A tyrosine on a helix, with a ring for nonpolar contact and a hydroxyl for hydrogen bonding, was the most distinctive residue of the site. The target was a DUF4649 domain-containing protein from Enterococcus, possibly a single domain of it, and the binder was a 126-residue nanobody. All structures and binding outcomes here were computed, and none was measured.

Target sequence: MLEIHYVKNGSKETAQYEDAKAFLASQYLEVPPFQDHYLVEEARLDGTVLELPEATIGGLFHFLTTQTK

Starting nanobody: QVQLVESGGGLVQAGGSLRLSCAVSGRTSSVQDAGWFRQAPGKEREFVAGINYAYEIPYVADSAKGRFTISRDNAKNSVYLQMDSLKPEDTALYYCAALLPGPPGTRLPTSPDLYWGQGTQVTVSS

Predicted structure:
């Protein structure tokens, strides 16, 4: 489970995905559900807090796409 | 430093199929995404399909959805475009492209910094 606590237009929101692949696939849509500049307050993958070098949706995408499976 | 060599283009009748191959060499462990673009005469180059290397997530432009399938063979360092139900408007020079990691937000369809092959011609006759 990937759990994302993010900020959209000043509002704190949470999204959940079955896994990292499901989140990444959503960002390849022509109209993705998140914009890259949205702030990520915390992301958890299978209960583990991810240490993001850039705490944004774009940073989360980059972190997940540059890791070994 | 990545090199890309396309193959599999040719002449095919409408409704037919072709499979394009892209051999990727050089620093292949650095590739984030690879995919296909096409350019018809007098038109701008347009995105066709891509695949994410880390999770093998395929994504296809709306014009190709349901007809084209992208896949990857990691052992052969190759990316394939299976093109079915071909139409005359699919006639174009098809380019393989590779994206290396960049700043957050870097995506294959919109990146100005792609590695390109020389292209392979696909011609669909009626």
């Amino acid at each position: 489970m990937l759990e994302i606590h993010y900020v959209k237009n000043g509002s704190k929101e949470t999204a959940q995905y079955e896994d990292a692949k499901a989140f990444l696939a959503s960002q390849y849509l022509e109209v993705p559900p998140f914009q890259d500049h949205y702030l990520v307050e915390e992301a958890r993958l299978d209960g583990t807090v991810l240490e993001l070098p850039e705490a944004t949706i774009g940073g989360l995408f980059h972190f997940l796409t540059t890791q070994t499976k | 430093q990545v090199q890309l060599v396309e193959s599999g283009g040719g002449l095919v009748q409408a409704g037919g199929s072709l499979r394009l191959s892209c051999a990727v060499s050089g620093r292949t462990s650095s590739v984030q995404d690879a995919g296909w673009f096409r350019q018809a005469p007098g038109k701008e180059r347009e995105f066709v399909a891509g695949i994410n290397y880390a999770y093998e997530i395929p994504y296809v432009a709306d014009s190709a959805k349901g007809r084209f399938t992208i896949s990857r063979d990691n052992a052969k360092n190759s990316v394939y475009l299976q093109m079915d139900s071909l139409k005359p408007e699919d006639t174009a020079l098809y380019y393989c492209a590779a994206l290396l990691p960049g700043p957050p937000g870097t995506r294959l369809p919109t990146s100005p910094d792609l590695y390109w092959g020389q292209g392979t011609q696909v011609t669909v006759s009626s």

Numbering ran sequentially along each chain rather than by an antibody scheme, and all mutations were in the binder. At the start, that tyrosine, target Y28, was surrounded by binder D33 in CDR1 and N52, I57 and Y59 in CDR2. CDR3 lay along the target's G58–T66 helix, with binder R107 forming a salt bridge to target D36.

## Mutant 1: P104H and G105T

With P104H and G105T in CDR3, the starting design was outperformed in predicted binding. The proline had rested against target E54, G58, G59 and H62, whereas the histidine hydrogen-bonded to E54. The threonine, replacing a glycine that made little contact, hydrogen-bonded to target D36 and met F61, while binder R107 lost both partners. The new polar contacts may have outweighed that loss, though neither mutation could be credited alone. Both were carried forward into the running best.

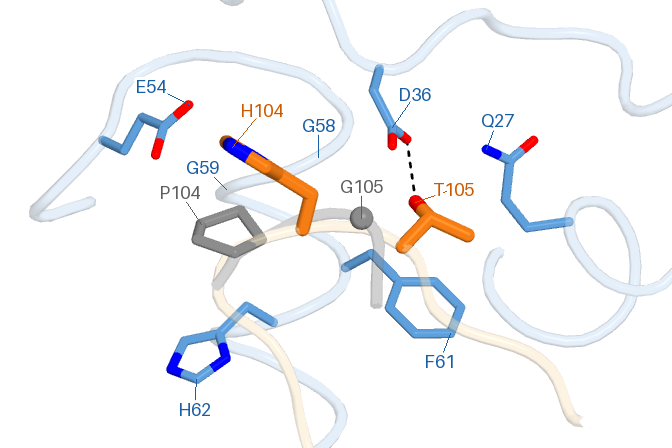
P104H and G105T near target D36, E54, F61 and H62, with old side chains in gray, new ones in orange and target residues in blue. Here and below, any dashes link polar atoms that lie close in one sampled model; the text goes by what most predictions agree on, which may be fewer bonds.

## Mutant 2: I57V, P101K and P103E

In this binder, I57V, P101K and P103E together boosted predicted binding. In CDR2, valine kept the isoleucine's contacts with target K21, L24, A25 and Y28. In CDR3, lysine preserved the proline's contact with target T66 and added hydrogen bonds to the T66 backbone and T68, while position 103 stayed peripheral. The lysine's reach and ability to donate hydrogen bonds offered a plausible, untested explanation. All three mutations were kept.

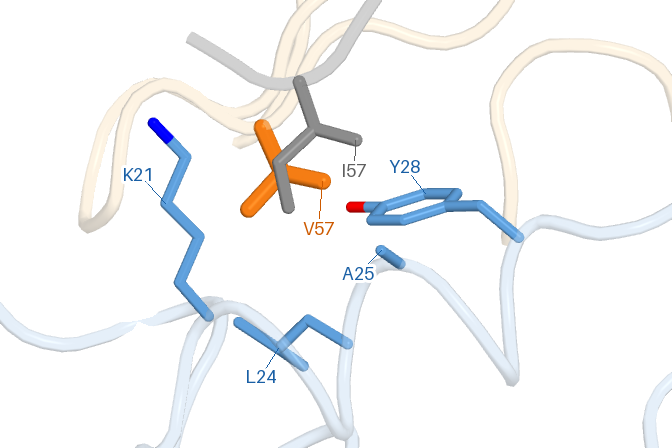
I57V beside target K21, L24, A25 and Y28.

## Mutant 3: V57W, Y59I and R107T

Versus the running best, the mutant with V57W, Y59I and R107T was predicted to bind far worse. It could not be placed reliably on the target. Tryptophan may have crowded the helix face that valine covered, and isoleucine removed an aromatic neighbor of target Y28. Threonine could not replace the arginine's salt bridge to target D36, which had re-formed in the running best. Any of these could have been responsible, and all were discarded.

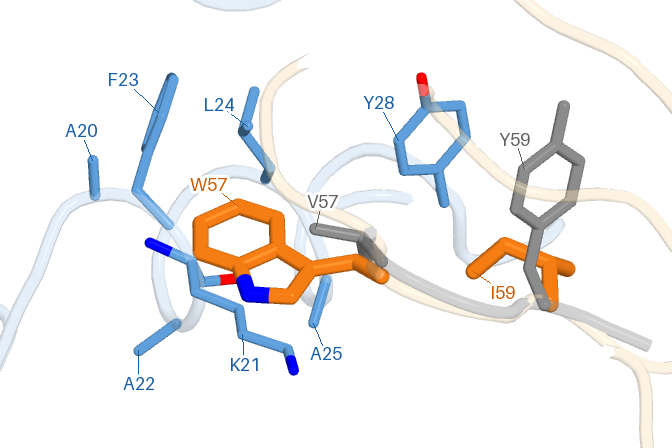
V57W and Y59I overlaid on the earlier design's pose, near target K21, L24, A25 and Y28.

## Mutant 4: E103Y

Predicted affinity for the E103Y mutant fell sharply, and no dependable binding position emerged. The CDR3 glutamate had only grazed target H62, so its contacts did not explain the loss. A bulky ring might have disturbed the loop's shape. E103 was retained.

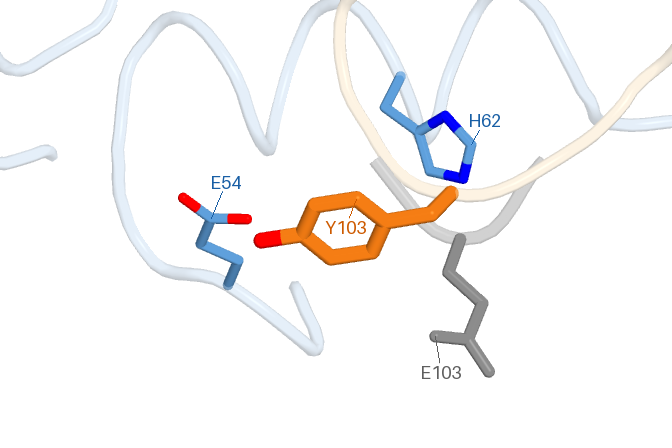
E103Y with target E54 and H62.

## Mutant 5: A54S

A54S in CDR2 raised predicted binding above the running best. Alanine had simply touched target T65. Serine hydrogen-bonded to the backbone of target L64 and T65 and lay against Q67, while nearby binder N52 gained a bond to the T65 backbone. Backbone carbonyls near the end of a helix often lack partners, which probably made a small hydroxyl a good fit. The mutation was adopted.

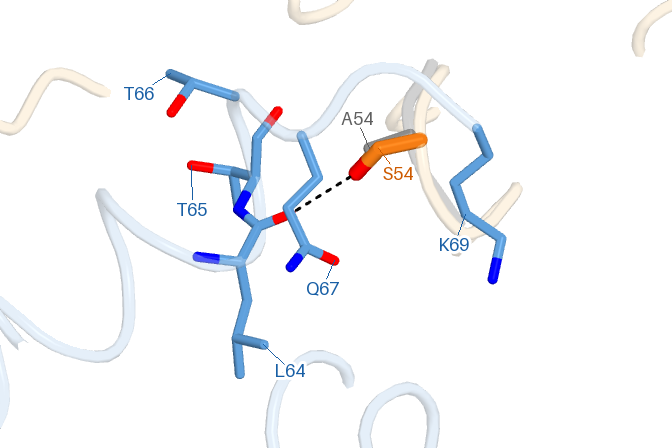
A54S beside target L64, T65 and Q67.

## Mutant 6: S54D

The S54D mutant was predicted to bind the target worse and was dropped. Aspartate touched target K69 but lost the serine's backbone hydrogen bonds, and binder N52 lost its hold on target T65. A charged carboxylate cannot donate a hydrogen bond to a carbonyl, and the nearby lysine apparently did not compensate.

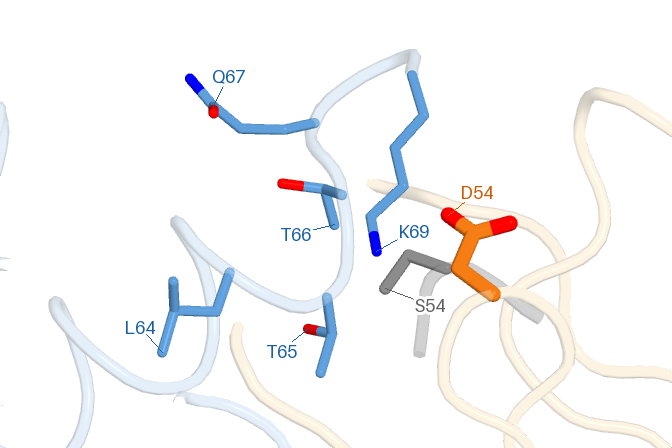
S54D with target L64, T65, Q67 and K69.

## Mutant 7: E56W and Y59M

Had E56W and Y59M gone ahead, they would have replaced the running best with a far weaker predicted binder. The model gave no trustworthy complex. In CDR2, E56 had bonded to target K21 through its backbone, and Y59 had lain against target Y28. Tryptophan might have shifted that backbone, or methionine might have been a poor substitute for the ring. The two effects could not be separated.

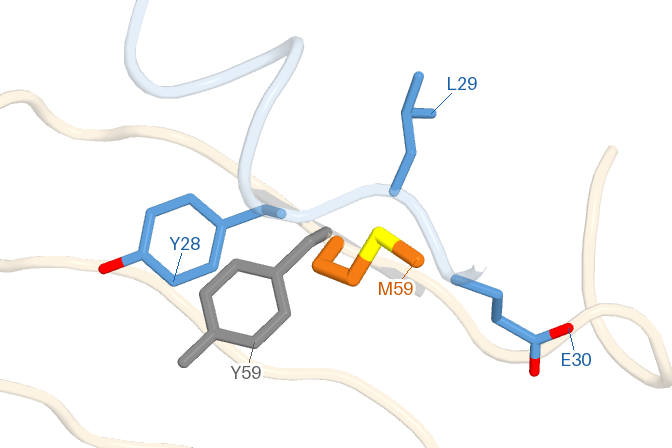
Y59M overlaid on the earlier design's pose, near target Y28, L29 and E30.

## Mutant 8: D33G, T106R and R107Q

Together, D33G, T106R and R107Q greatly reduced predicted binding and were rejected. The binder's position became uncertain. Glycine removed the side chain that hydrogen-bonded to target Y28, and glutamine removed the charge paired with target D36. An arginine at 106, where threonine had only brushed target F61, did not rescue the design, although each mutation's share remained unknown.

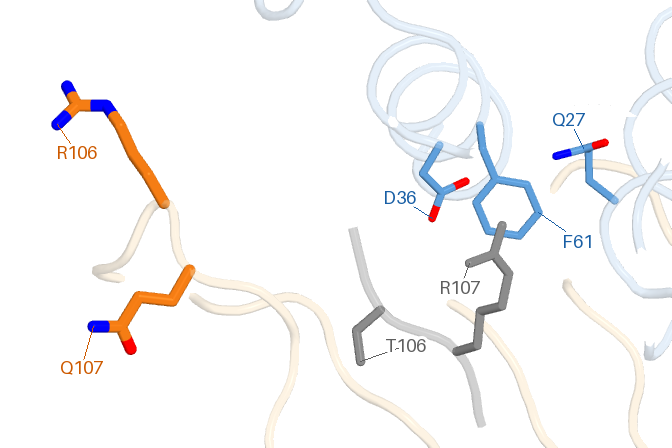
R107Q and T106R overlaid on the earlier design's pose, near target Q27, D36 and F61.

## Mutant 9: T105A

Against the running best, T105A was predicted to bind better. The CDR3 threonine had by then been hydrogen-bonded to the backbone of target G58. Alanine gave up that bond but stayed against target F61, and binder R107 gained contacts with target Q27 and Y28. The hydroxyl was therefore dispensable, and a smaller side chain may have let the loop settle more favorably. Alanine was carried forward.

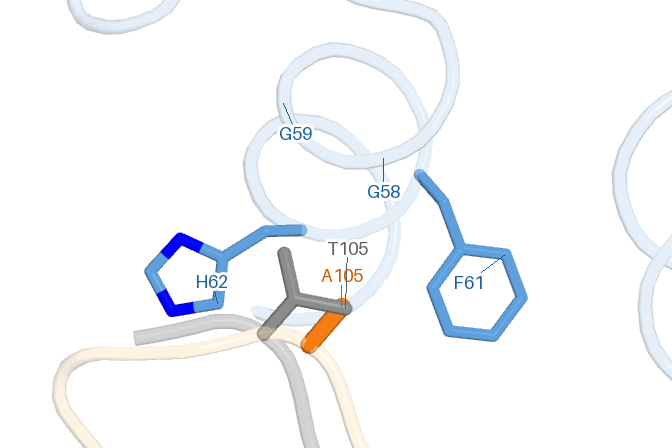
T105A beside target G58, G59, F61 and H62.

## Mutant 10: Y55Q

Predicted affinity for Y55Q dropped steeply, with no reliable placement on the target. The CDR2 tyrosine had lain against target A20, L24, L64 and K69, spanning both helices, and had hydrogen-bonded to Q67. Glutamine can also form hydrogen bonds but lacks the broad ring, so lost nonpolar contact was the likely cause. Y55 stayed.

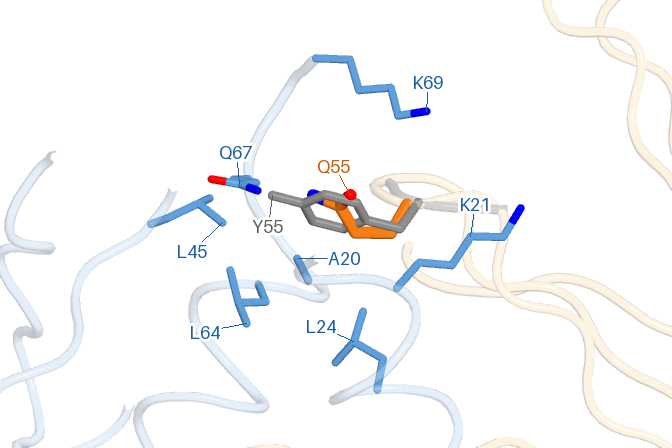
Y55Q among target A20, L24, L64, Q67 and K69.

## Mutant 11: V57T

V57T left predicted binding far below the running best and was not kept. Threonine touched the same target residues as valine, namely K21, L24, A25 and Y28, so the contacts alone did not explain the result. The side chains have nearly the same shape, but threonine exchanges a methyl for a hydroxyl. Burying that polar group against a largely nonpolar surface was probably costly.

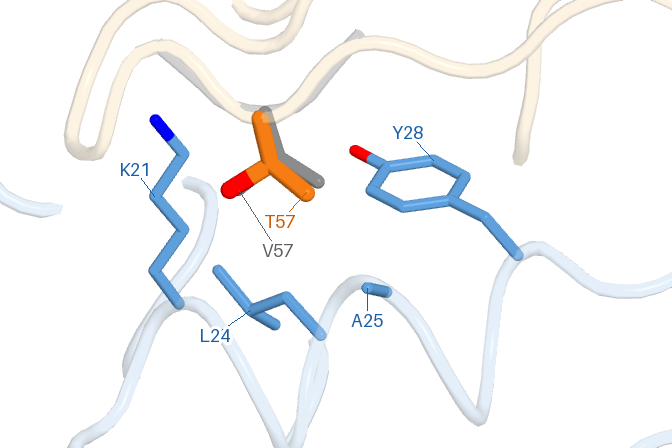
V57T against target K21, L24, A25 and Y28.

## Mutant 12: T106A

The T106A mutant was predicted to bind better and became the running best. Both threonine and alanine made only marginal contact with target F61 from this CDR3 position. Elsewhere, binder Q32 lost contact with target T66, and binder R107 with target Y28. The contacts thus did not account for the gain, which may have come from the loop's own conformation.

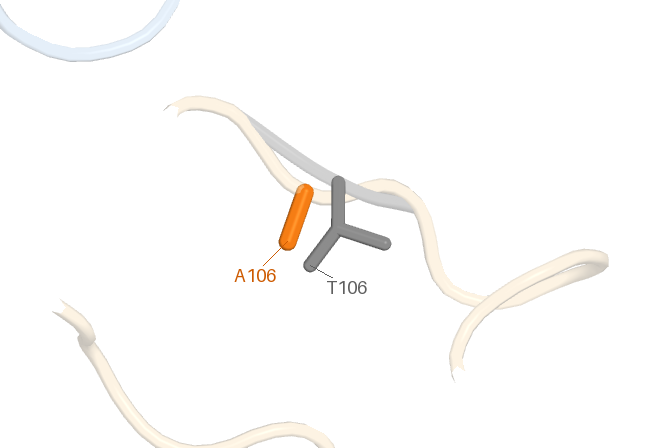
T106A, with no target residue close enough to be drawn.

## Mutant 13: D33E

With D33E in CDR1, the running best remained the better predicted binder. Glutamate still touched and hydrogen-bonded to target Y28. However, binder N52 and S54 lost their bonds to the target T65 backbone, and binder E56 lost its bond to target K21. The extra methylene may have preserved the local contact at the price of displacing CDR2. D33 was retained.

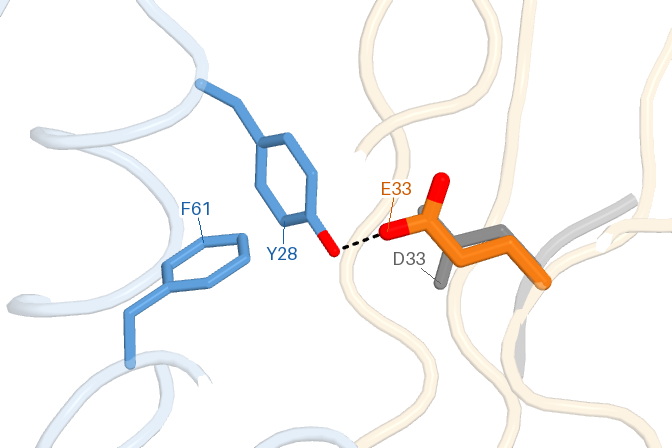
D33E with target Y28 and F61.

## Mutant 14: R107F

In this binder, R107F cut predicted binding severely and was discarded. No credible complex was obtained. The CDR3 arginine had paired with target D36 while resting against F61. Phenylalanine could in principle meet that ring but offered nothing to the aspartate. This single mutation supported the inference that arginine's charge and reach mattered, in line with mutants 3 and 8.

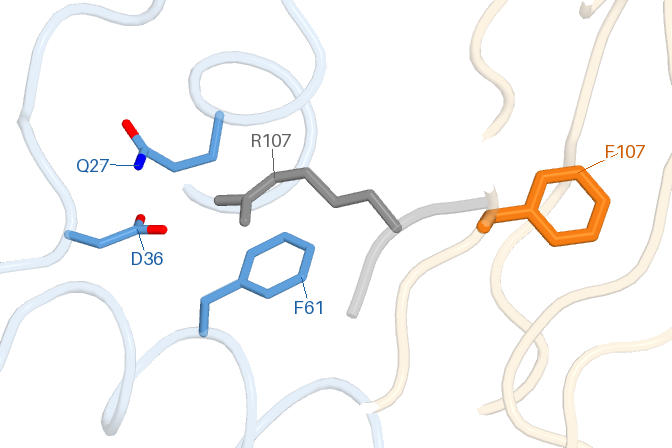
R107F near target Q27, D36 and F61.

## Mutant 15: S54L, G102A and H104F

Versus the running best, the combination of S54L, G102A and H104F bound far worse in the model and was rejected. Leucine touched target Q67 but lost the serine's backbone bonds, by then to target T65 and Q67. In CDR3, alanine kept the glycine's backbone bond to target H62, and position 104 was peripheral with either side chain. The lost hydroxyl was the most evident suspect, though it was not isolated.

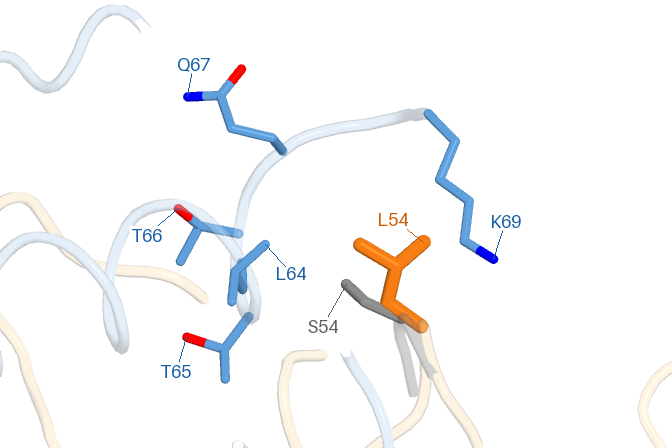
S54L beside target T65, Q67 and K69.

## Mutant 16: N52L and V57L

Predicted affinity for the mutant with N52L and V57L fell substantially. L52 still touched target T65 but lost the asparagine's bond to its backbone and the contact with target Y28. L57 met the same residues as valine. Binder S54 also lost its bond to target T65, suggesting a weakened polar network in CDR2, although leucine's different shape at 57 could have contributed. Neither mutation was kept.

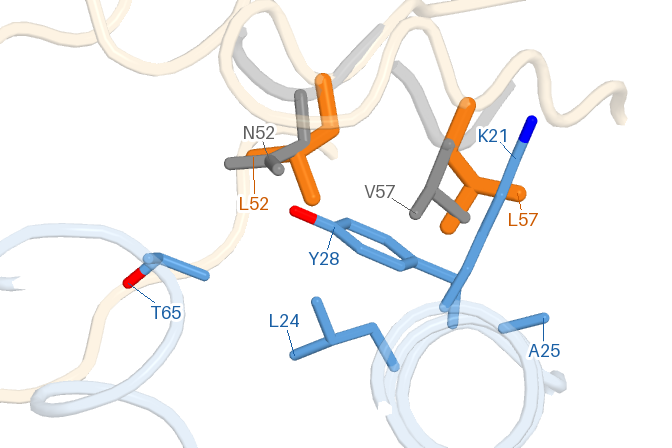
V57L and N52L with target K21, L24, A25, Y28 and T65.

## Mutant 17: S54T and Y59D

S54T with Y59D put predicted binding far below the running best, and both were dropped. The binder could not be positioned with confidence. Threonine kept a hydroxyl but added a methyl beside the target backbone. Aspartate replaced the ring against target Y28 with a negative charge, possibly repelled by target E30. Either could have caused the loss.

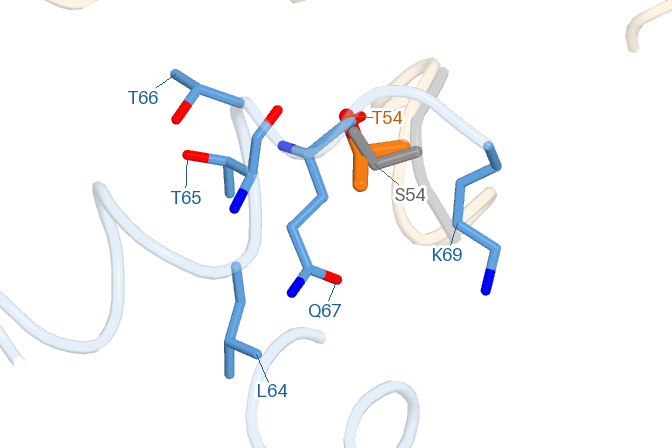
S54T overlaid on the earlier design's pose, near target L64, T65, Q67 and K69.

## The overall best design

Mutant 12 was the overall best, with a confidently modelled interface and far better predicted binding than the start. It carried A54S, I57V, P101K, P103E, P104H, G105A and T106A.

Final nanobody: QVQLVESGGGLVQAGGSLRLSCAVSGRTSSVQDAGWFRQAPGKEREFVAGINYSYEVPYVADSAKGRFTISRDNAKNSVYLQMDSLKPEDTALYYCAALLKGEHAARLPTSPDLYWGQGTQVTVSS

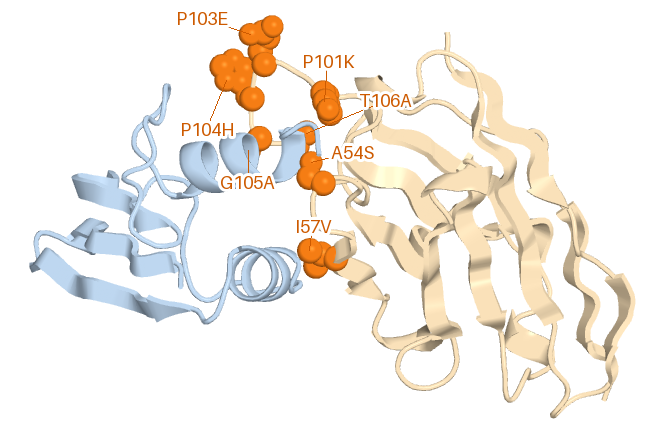
The final complex, with the target in pale blue, the binder in pale orange and side chains differing from the start as orange spheres.

## What the predictions favored

Against the target's A20–Y28 helix, the predictions favored an aromatic binder Y55, reaching across to target L64, and a compact nonpolar residue at 57. Around target Y28, they preferred the short D33 to glutamate. Binder Y59 also lay there, and every mutant replacing it fared poorly, though always alongside other mutations.

At the target's T65–T68 stretch, they favored a small hydrogen-bond donor, binder S54, accompanied by N52 and K101, neither of which was tested alone. In CDR3, they favored R107 against target D36 and F61, and alanine over threonine at 105 and 106, while G102 bonded to target H62 through its backbone.

The changes to avoid, according to the predictions, were a negative charge at 54, loss of the ring at 55, a hydroxyl at 57, a longer acid at 33, tyrosine at 103 and removal of the arginine at 107.